# Nanobody design against a Brassica LOB domain-containing protein

Target, a LOB domain-containing protein from Brassica: MEALGTDTKHGRCCVCMVKNKICTRKCEFAAYFPNEMQGDYEAGTKLFGTPNIIRMMKLAPHEQKHLLASSILKEGAAWIRGGYGVI

Starting nanobody (both chains numbered sequentially, without antibody numbering): EVQLVESGGGLVQPGGSLRLSCAASGVTSSRSAMGWFRQAPGKGREFVATHLSEIFNGRTNYADSVKGRFTISRDNAGNSVYLQMNSLRAEDTAVYYCLFRRLELFTVAEKYDYWGQGTQVTVSS

Modelled complex:
Amino acid sequence: MEALGTDTKHGRCCVCMVKNKICTRKCEFAAYFPNEMQGDYEAGTKLFGTPNIIRMMKLAPHEQKHLLASSILKEGAAWIRGGYGVI
Amino acid sequence: EVQLVESGGGLVQPGGSLRLSCAASGVTSSRSAMGWFRQAPGKGREFVATHLSEIFNGRTNYADSVKGRFTISRDNAGNSVYLQMNSLRAEDTAVYYCLFRRLELFTVAEKYDYWGQGTQVTVSS
């Protein structure tokens, strides 16, 4: 029963939230960008852009997708939210 | 090994323009980000602009405070990045730093930040 949208216990993942789409259990991004990572994901999208993130995630081998997602979030945070030069 | 040299800073009146350059040497990477940060007196460094390498479609991004006034570009070889700064304001006064990072996203290897020494931009009447 997927017509009702997001599993209320888990919420929409960051990708579906940005795209304003229903997030089902079959969502290919939910495991990698859960909604609690919204701030880091926003920084990642500012750096890479949503199209690049989706393309990279779809092309990556399955066993490397968690590392890729983590790297995207870390780079976004470092560039955009400034691990560089904070007082 | 990796070295970044900024140039093009100077003194300019409000409303004026400057073009900063950053030349990287010792770099061979098809997956990278180059960009600019700035640090005004008494403040931390703040993000200004990024330019990703061609494999990321050359994506650019800007801090909200400079959108529409600054343009980042990168030469075809990808070893130099430029910041065209138009409609300059007193608030843009800062030391501008070039940053290079490799974006090898499938590795656990530690990634290093490569910073230039900075170039001063002063916007004053």
């Amino acid at each position: 029963m997927e017509a009702l949208g997001t599993d209320t216990k888990h919420g929409r993942c960051c990708v579906c939230m940005v795209k304003n789409k229903i997030c089902t259990r079959k969502c290919e991004f939910a495991a990698y960008f859960p909604n609690e990572m919204q701030g880091d994901y926003e920084a990642g999208t500012k750096l890479f852009g949503t199209p690049n993130i989706i393309r990279m995630m779809k092309l990556a081998p399955h066993e490397q997708k968690h590392l890729l997602a983590s790297s995207i979030l870390k780079e976004g945070a470092a560039w955009i939210r400034g691990g560089y030069g904070v007082i | 090994e990796v070295q970044l040299v900024e140039s093009g800073g100077g003194l300019v009146q409000p409303g004026g323009s400057l073009r900063l350059s950053c030349a990287a040497s010792g770099v061979t990477s098809s997956r990278s980000a180059m960009g600019w940060f700035r640090q005004a007196p008494g403040k931390g460094r703040e993000f200004v602009a990024t330019h990703l390498s061609e494999i990321f479609n050359g994506r650019t991004n800007y801090a909200d405070s400079v959108k529409g006034r600054f343009t980042i570009s990168r030469d075809n070889a990808g070893n130099s990045v430029y910041l065209q700064m138009n409609s300059l304001r007193a608030e843009d006064t800062a030391v501008y730093y070039c940053l290079f990072r490799r974006l090898e996203l499938f590795t656990v290897a530690e990634k290093y930040d490569y910073w230039g020494q900075g170039t001063q931009v002063t916007v004053s009447s």

The structures and the effect of each sequence change were all inferred from computer predictions, not measured.

## Step 1: E104D

For E104D in CDR3, the predicted binding verdict was favorable, and this became the working design. The replacement kept the negative charge on a shorter side chain, and neither version made steady contact with the target. Over in CDR2, the binder's I55 gained a backbone hydrogen bond to target R55. Any benefit was probably indirect, perhaps through loop shape.

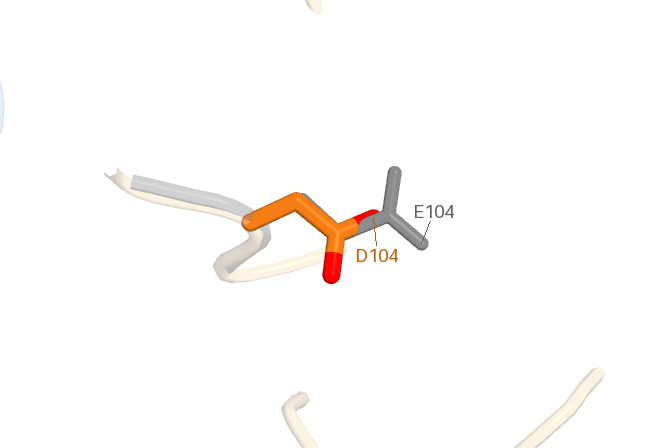
E104D, with the old side chain in gray and the new in orange; target residues are blue in these close-ups, but none is near enough to appear here. These views use one predicted model apiece and draw its polar contacts as dashes; the description keeps to bonds found in a majority of the models.

## Step 2: D104L

D104L came out behind the working design in the prediction, so aspartate stayed. Leucine only grazed target S71 and E75, while its neighbor, binder L105, lost contact with target F48. A greasy side chain here apparently gained little and may have disturbed the residue next door.

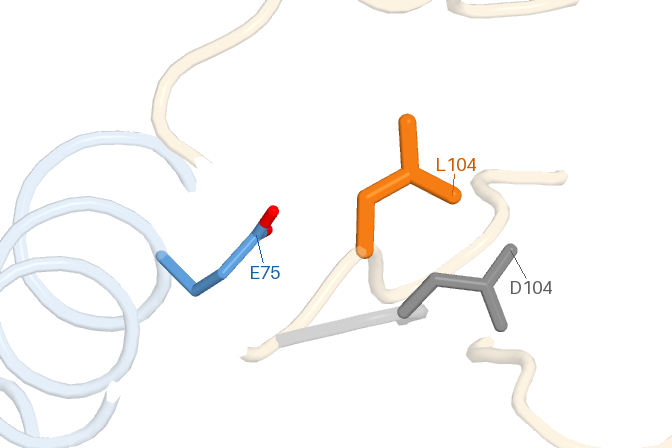
D104L, shown with target E75.

## Step 3: R59N

The sequence containing R59N in CDR2 was predicted to bind more loosely and was dropped. Arginine had hydrogen-bonded to the backbone of target T45, K46 and L47 while lying against F48 and G49. Asparagine bonded to the backbone of L47 and F48 and still touched F48, but let go of T45, K46 and G49. Arginine's long reach and spread of hydrogen-bond donors probably suited this stretch of backbone better than a short amide did.

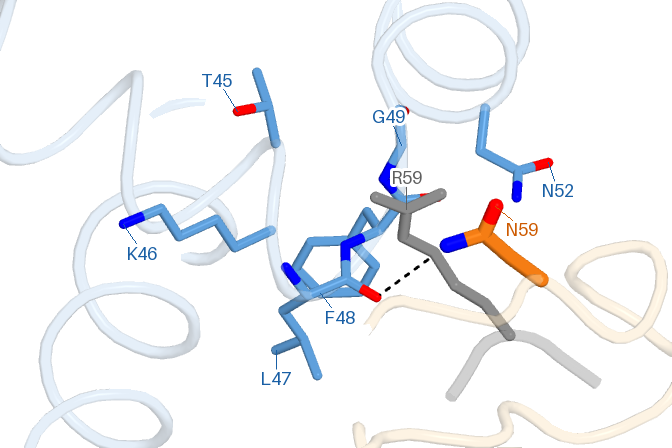
R59N, shown with target T45, K46, L47, F48, G49 and N52.

## Step 4: L99I

The modelled effect of L99I in CDR3 was reduced target engagement, and leucine was retained. It had rested against both W79 and Y84 of the target, whereas isoleucine kept only W79. Binder R101 picked up packing against Y84, evidently without making up the difference. The two isomers are equally large, so shape was the likely issue: isoleucine branches closer to the backbone.

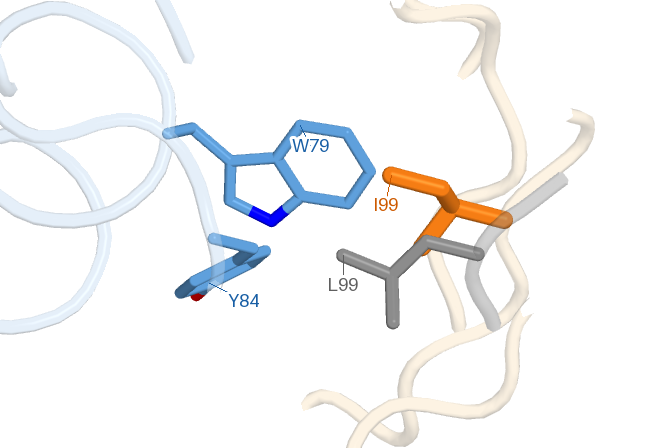
L99I, shown with target W79 and Y84.

## Step 5: G35V/F56L

As for G35V/F56L, the binder was predicted to end up binding worse, and neither replacement was kept. In CDR2, F56 had contacted target F48 and M56 and made a backbone hydrogen bond to N52; leucine retained only F48. In CDR1, position 35 traded a faint touch on target W79 for one on Y84.

The framework contacts also changed. Binder F37 and F47 both left target W79, F47 left I80 too, and they met G83 and Y84, respectively. Losing the aromatic ring or adding bulk at the glycine could each have hurt, and the pair could not distinguish them.

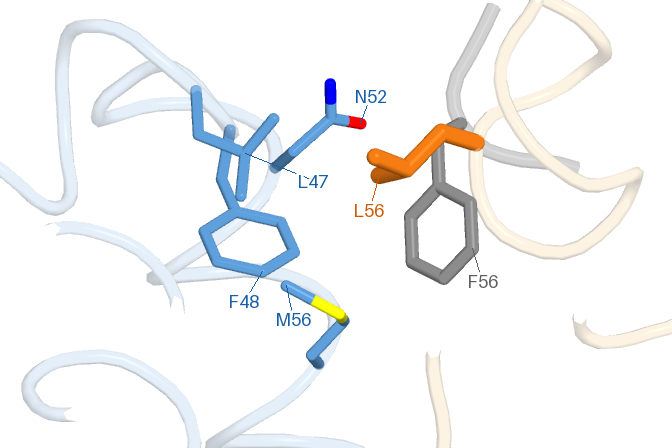
F56L, shown with target L47, F48, N52 and M56.

## Step 6: A33V

With A33V in CDR1, recognition of the target was expected to deteriorate, so alanine remained. Both residues sat against target W79. Elsewhere, binder N57 lost its hydrogen bond to target N52 and binder N61 lost its bond to the K46 backbone, although binder F56 gained packing on N52. Valine's extra bulk may have nudged the surfaces out of register.

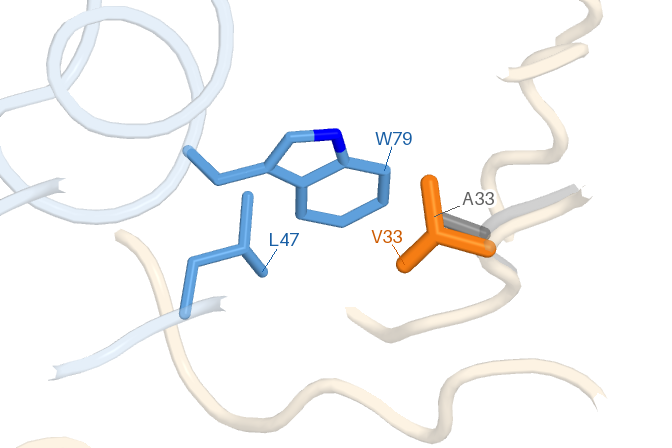
A33V, shown with target L47 and W79.

## Step 7: R101M/F106V

The computed verdict on the CDR3 pair R101M/F106V was strongly unfavorable, and it was discarded. R101 had formed a salt bridge with target E75, lain against W79 and hydrogen-bonded to Y84. F106 had covered target A60, Q64 and L68. The variant had no reliable binding pose, so its contacts could not be read. Methionine removed a charge and valine removed much of a hydrophobic surface, but this step could not apportion the damage.

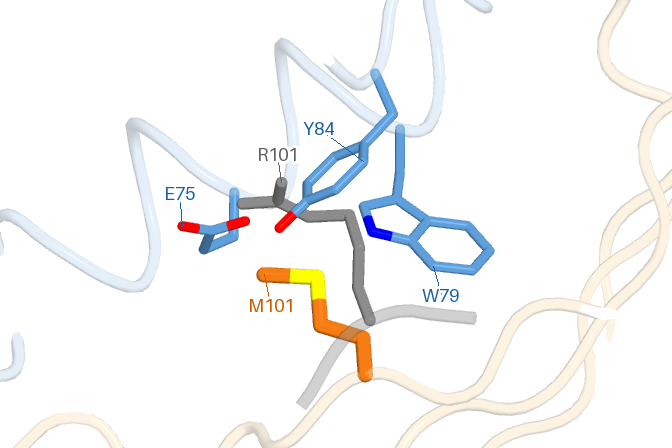
R101M, shown with target E75, W79 and Y84.

## Step 8: R101G

R101G finished far behind the working design in the prediction and was also set aside. Again the binder could not be placed with any certainty, this time after a single replacement. Glycine offered nothing to pair with target E75, cover W79 or bond to Y84, and it may also have loosened CDR3. Losing this arginine was by itself enough to undo the modelled complex.

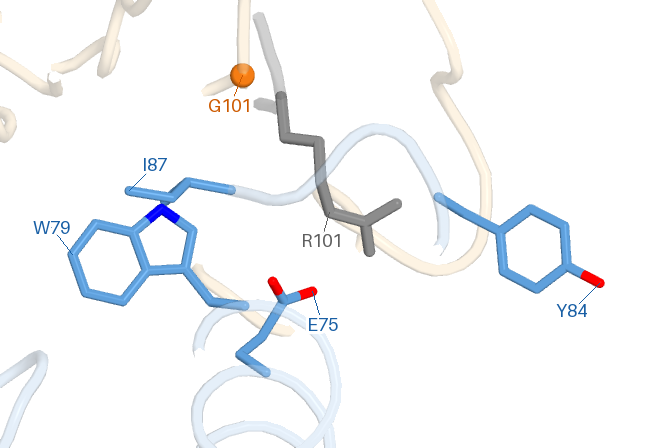
R101G, shown with target E75, W79, Y84 and I87.

## Step 9: R59M/L99Y

The sequence containing R59M/L99Y was predicted to bind much more loosely and was not carried forward. The binder shifted on the target. Methionine, which cannot donate arginine's side-chain hydrogen bonds, left the target's T45 to G49 stretch for N52, R55 and M56. Tyrosine at 99 kept target W79 but lost Y84, as isoleucine had. Binder F47 also came off target I80, and binder L52 off target L47. Both positions had already proved sensitive, so either replacement could have driven the shift.

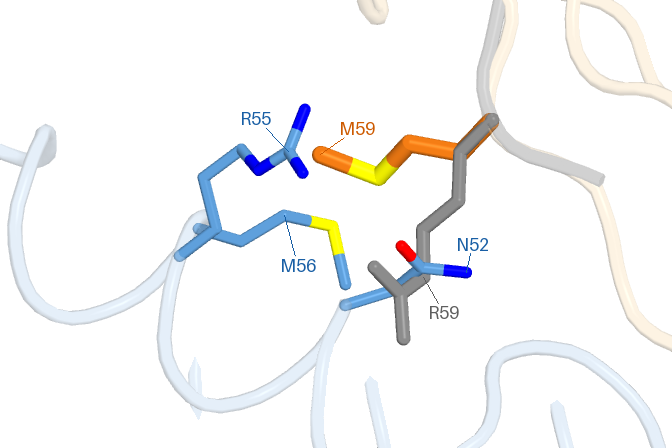
R59M, with the old binder laid onto the new pose, shown with target N52, R55 and M56.

## Step 10: I55T

I55T in CDR2 left predicted target engagement about the same, and the working design kept isoleucine. The backbone hydrogen bond to target R55 gave way to a marginal contact. This suggested that neither that bond nor the larger hydrophobic side chain mattered much, and that the bond was an unlikely explanation for step 1.

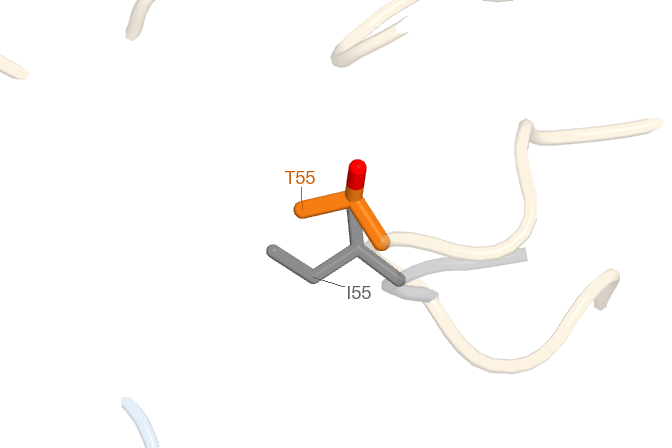
I55T, with no target residue near enough to be drawn.

## Step 11: L52R

With L52R in CDR2, the binder ended up with far worse predicted binding, so leucine stayed. It had nestled against target L47 and F48, and with arginine no dependable pose emerged. A long, charged side chain was probably a poor match for that nonpolar patch, especially with the target's positive K46 nearby.

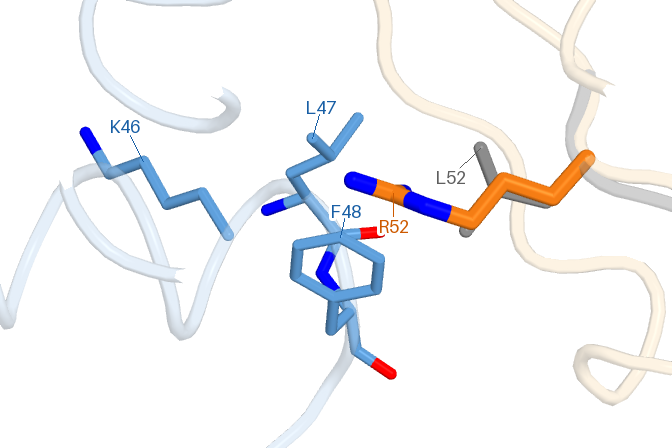
L52R, with the variant laid onto the earlier design's pose, shown with target K46, L47 and F48.

## Step 12: S32N

Recognition was expected to continue essentially unaltered with S32N in CDR1, which was not adopted. Neither serine nor asparagine engaged the target steadily. Binder L105 lost its contacts with target F48 and M56 and its backbone bond to S71, while binder F56 and R101 added packing on target N52 and E75, respectively. Contacts could evidently shuffle without changing the overall outcome.

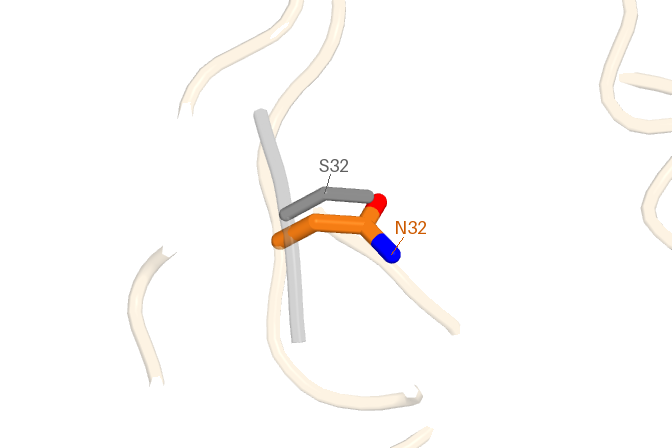
S32N, with no target residue near enough to be drawn.

## Step 13: F106L

Looking at F106L in CDR3, the predicted verdict was favorable, and it joined D104 in the working design. Leucine kept target Q64 and L68 but gave up A60. Elsewhere, binder F37, R45 and R101 gained packing against target G82, G85 and Y84, respectively, while binder N57 lost its hydrogen bond to target N52. A medium-sized hydrophobic residue may have let the binder settle more closely around Y84. That did not make smaller always better, since valine had appeared only in the strongly unfavorable pair of step 7.

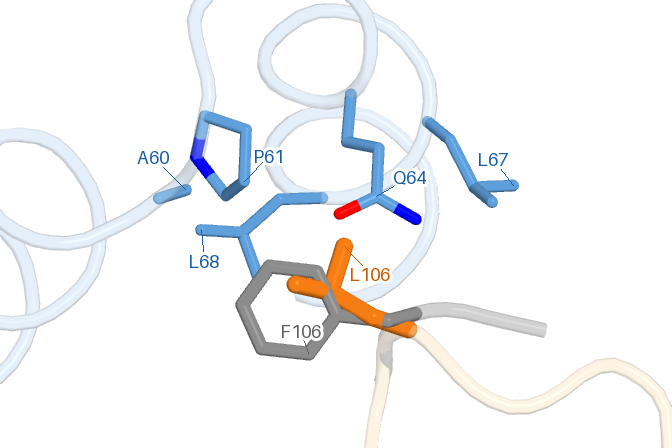
F106L, shown with target A60, P61, Q64, L67 and L68.

## Step 14: T50D

T50D in CDR2 was computed to fall far behind the working design, and threonine was retained. Its packing against target W79 became a hydrogen bond from aspartate, and binder K111 gained a salt bridge to target E75. However, binder R101 lost its bond to target Y84, binder R45 left G85, and binder N61 left I80. The likely problem was holding a charge against a largely nonpolar surface, where a hydrogen bond rarely repays the cost of shedding water.

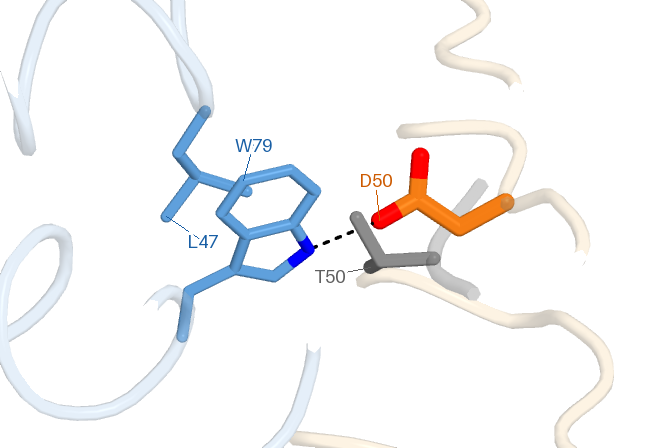
T50D, shown with target L47 and W79.

## Step 15: R101N

The sequence containing R101N was predicted to bind far more weakly, so arginine stayed. As with the other replacements here, no trustworthy pose was found. Asparagine can hydrogen-bond, but it is short and neutral. The position seemed to need arginine's combination of a positive charge for target E75 and enough length to lie along W79 and Y84.

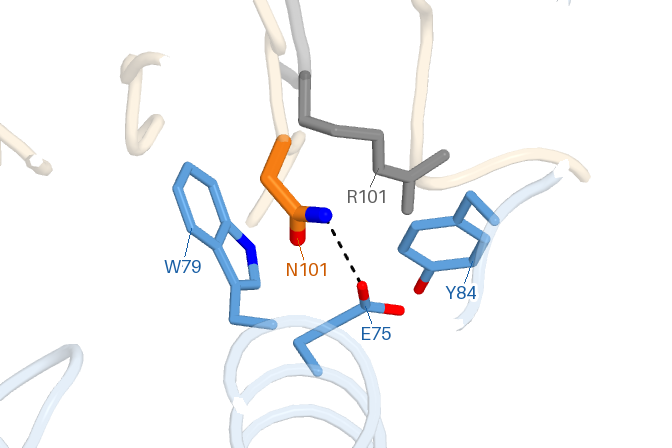
R101N, shown with target E75, W79 and Y84.

## Step 16: L105F/D113S

The modelled effect of L105F/D113S in CDR3 was improved target engagement, and both replacements entered the working design. Phenylalanine preserved leucine's contacts with target F48, L68 and S71 and added E75, while giving up I72 and the backbone hydrogen bond to S71. Serine at 113 only brushed target Y84, which aspartate had rested against. The broader ring may have fitted the surface beside F48 better, or removing a charge next to Y84 may have helped. Neither was tried alone, so the credit belonged to the pair.

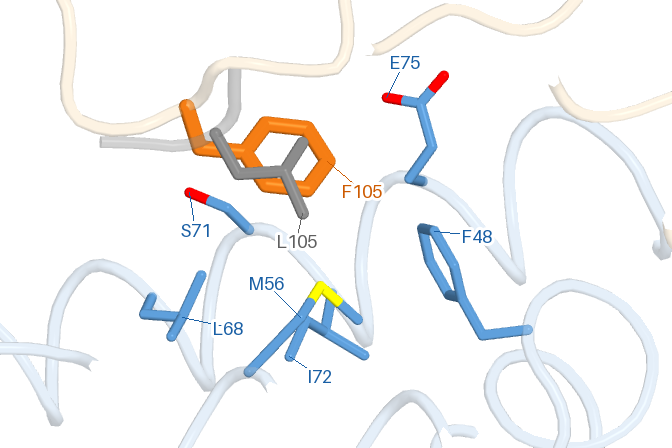
L105F, shown with target F48, M56, L68, S71, I72 and E75.

## Step 17: L52F/L99R

As for L52F/L99R, predicted binding ended up far worse, and the pair was dropped. The binder moved to a different pose. Phenylalanine at 52 kept target F48 but exchanged L47 for N52. Arginine at 99 formed a salt bridge with target E75 and abandoned W79 and Y84. Binder A33 also lost target W79, and binder F37 lost G82 and Y84. Extra bulk at 52 or charge at 99 could have been responsible, and the new salt bridge did not compensate.

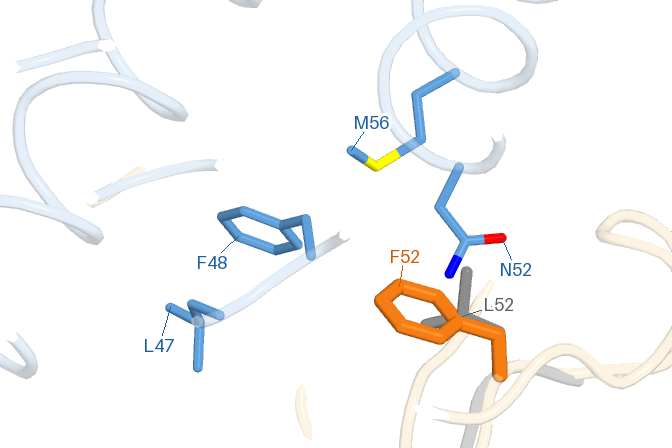
L52F, with the old binder laid onto the new pose, shown with target L47, F48, N52 and M56.

## The resulting design

The best design came from step 16 and carried E104D/L105F/F106L/D113S. It was predicted to bind far better than the start, with a confidently modelled interface.

Final sequence: EVQLVESGGGLVQPGGSLRLSCAASGVTSSRSAMGWFRQAPGKGREFVATHLSEIFNGRTNYADSVKGRFTISRDNAGNSVYLQMNSLRAEDTAVYYCLFRRLDFLTVAEKYSYWGQGTQVTVSS

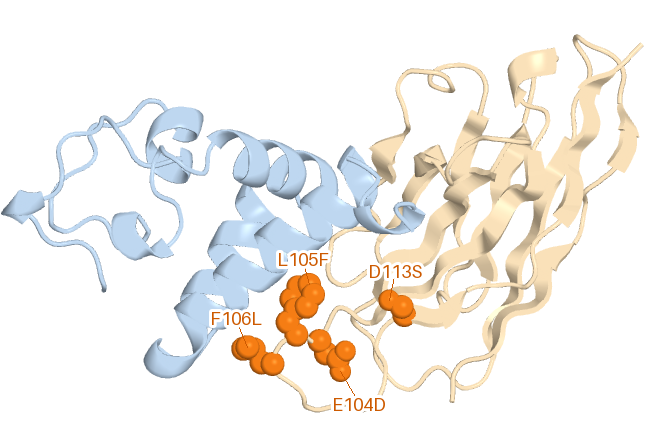
The whole final complex, with the target in pale blue, the binder in pale orange and side chains that differ from the start as orange spheres.

## What this target wants from a binder

The predictions favored close, mostly nonpolar coverage of the target's aromatic residues. Around target W79 and Y84, that meant a small residue at binder 33, an uncharged threonine at 50 and leucine at 99, supported by framework F37, F47 and W115. Around target F48, the preferred design used leucine at 52 and 103 and phenylalanine at 56 and 105, though 103 was never varied and the other two rings were judged only in paired replacements. Leucine at 106 suited the target's Q64, L67 and L68 surface.

The polar anchors were binder R101, pairing with target E75 and bonding to Y84, and binder R59, gripping the target backbone from T45 to L47. The predictions favored arginine at both. They also preferred aspartate at 104 despite its lack of steady contact, and were indifferent to the replacements tried at 32 and 55.

By these predictions, the things to avoid are shortening or neutralizing either arginine, introducing charge at 50 or 52, adding bulk at 33, and giving up the reach of leucine 99 to target Y84. A new hydrogen bond or salt bridge was a poor trade when it came with lost packing around those aromatic residues.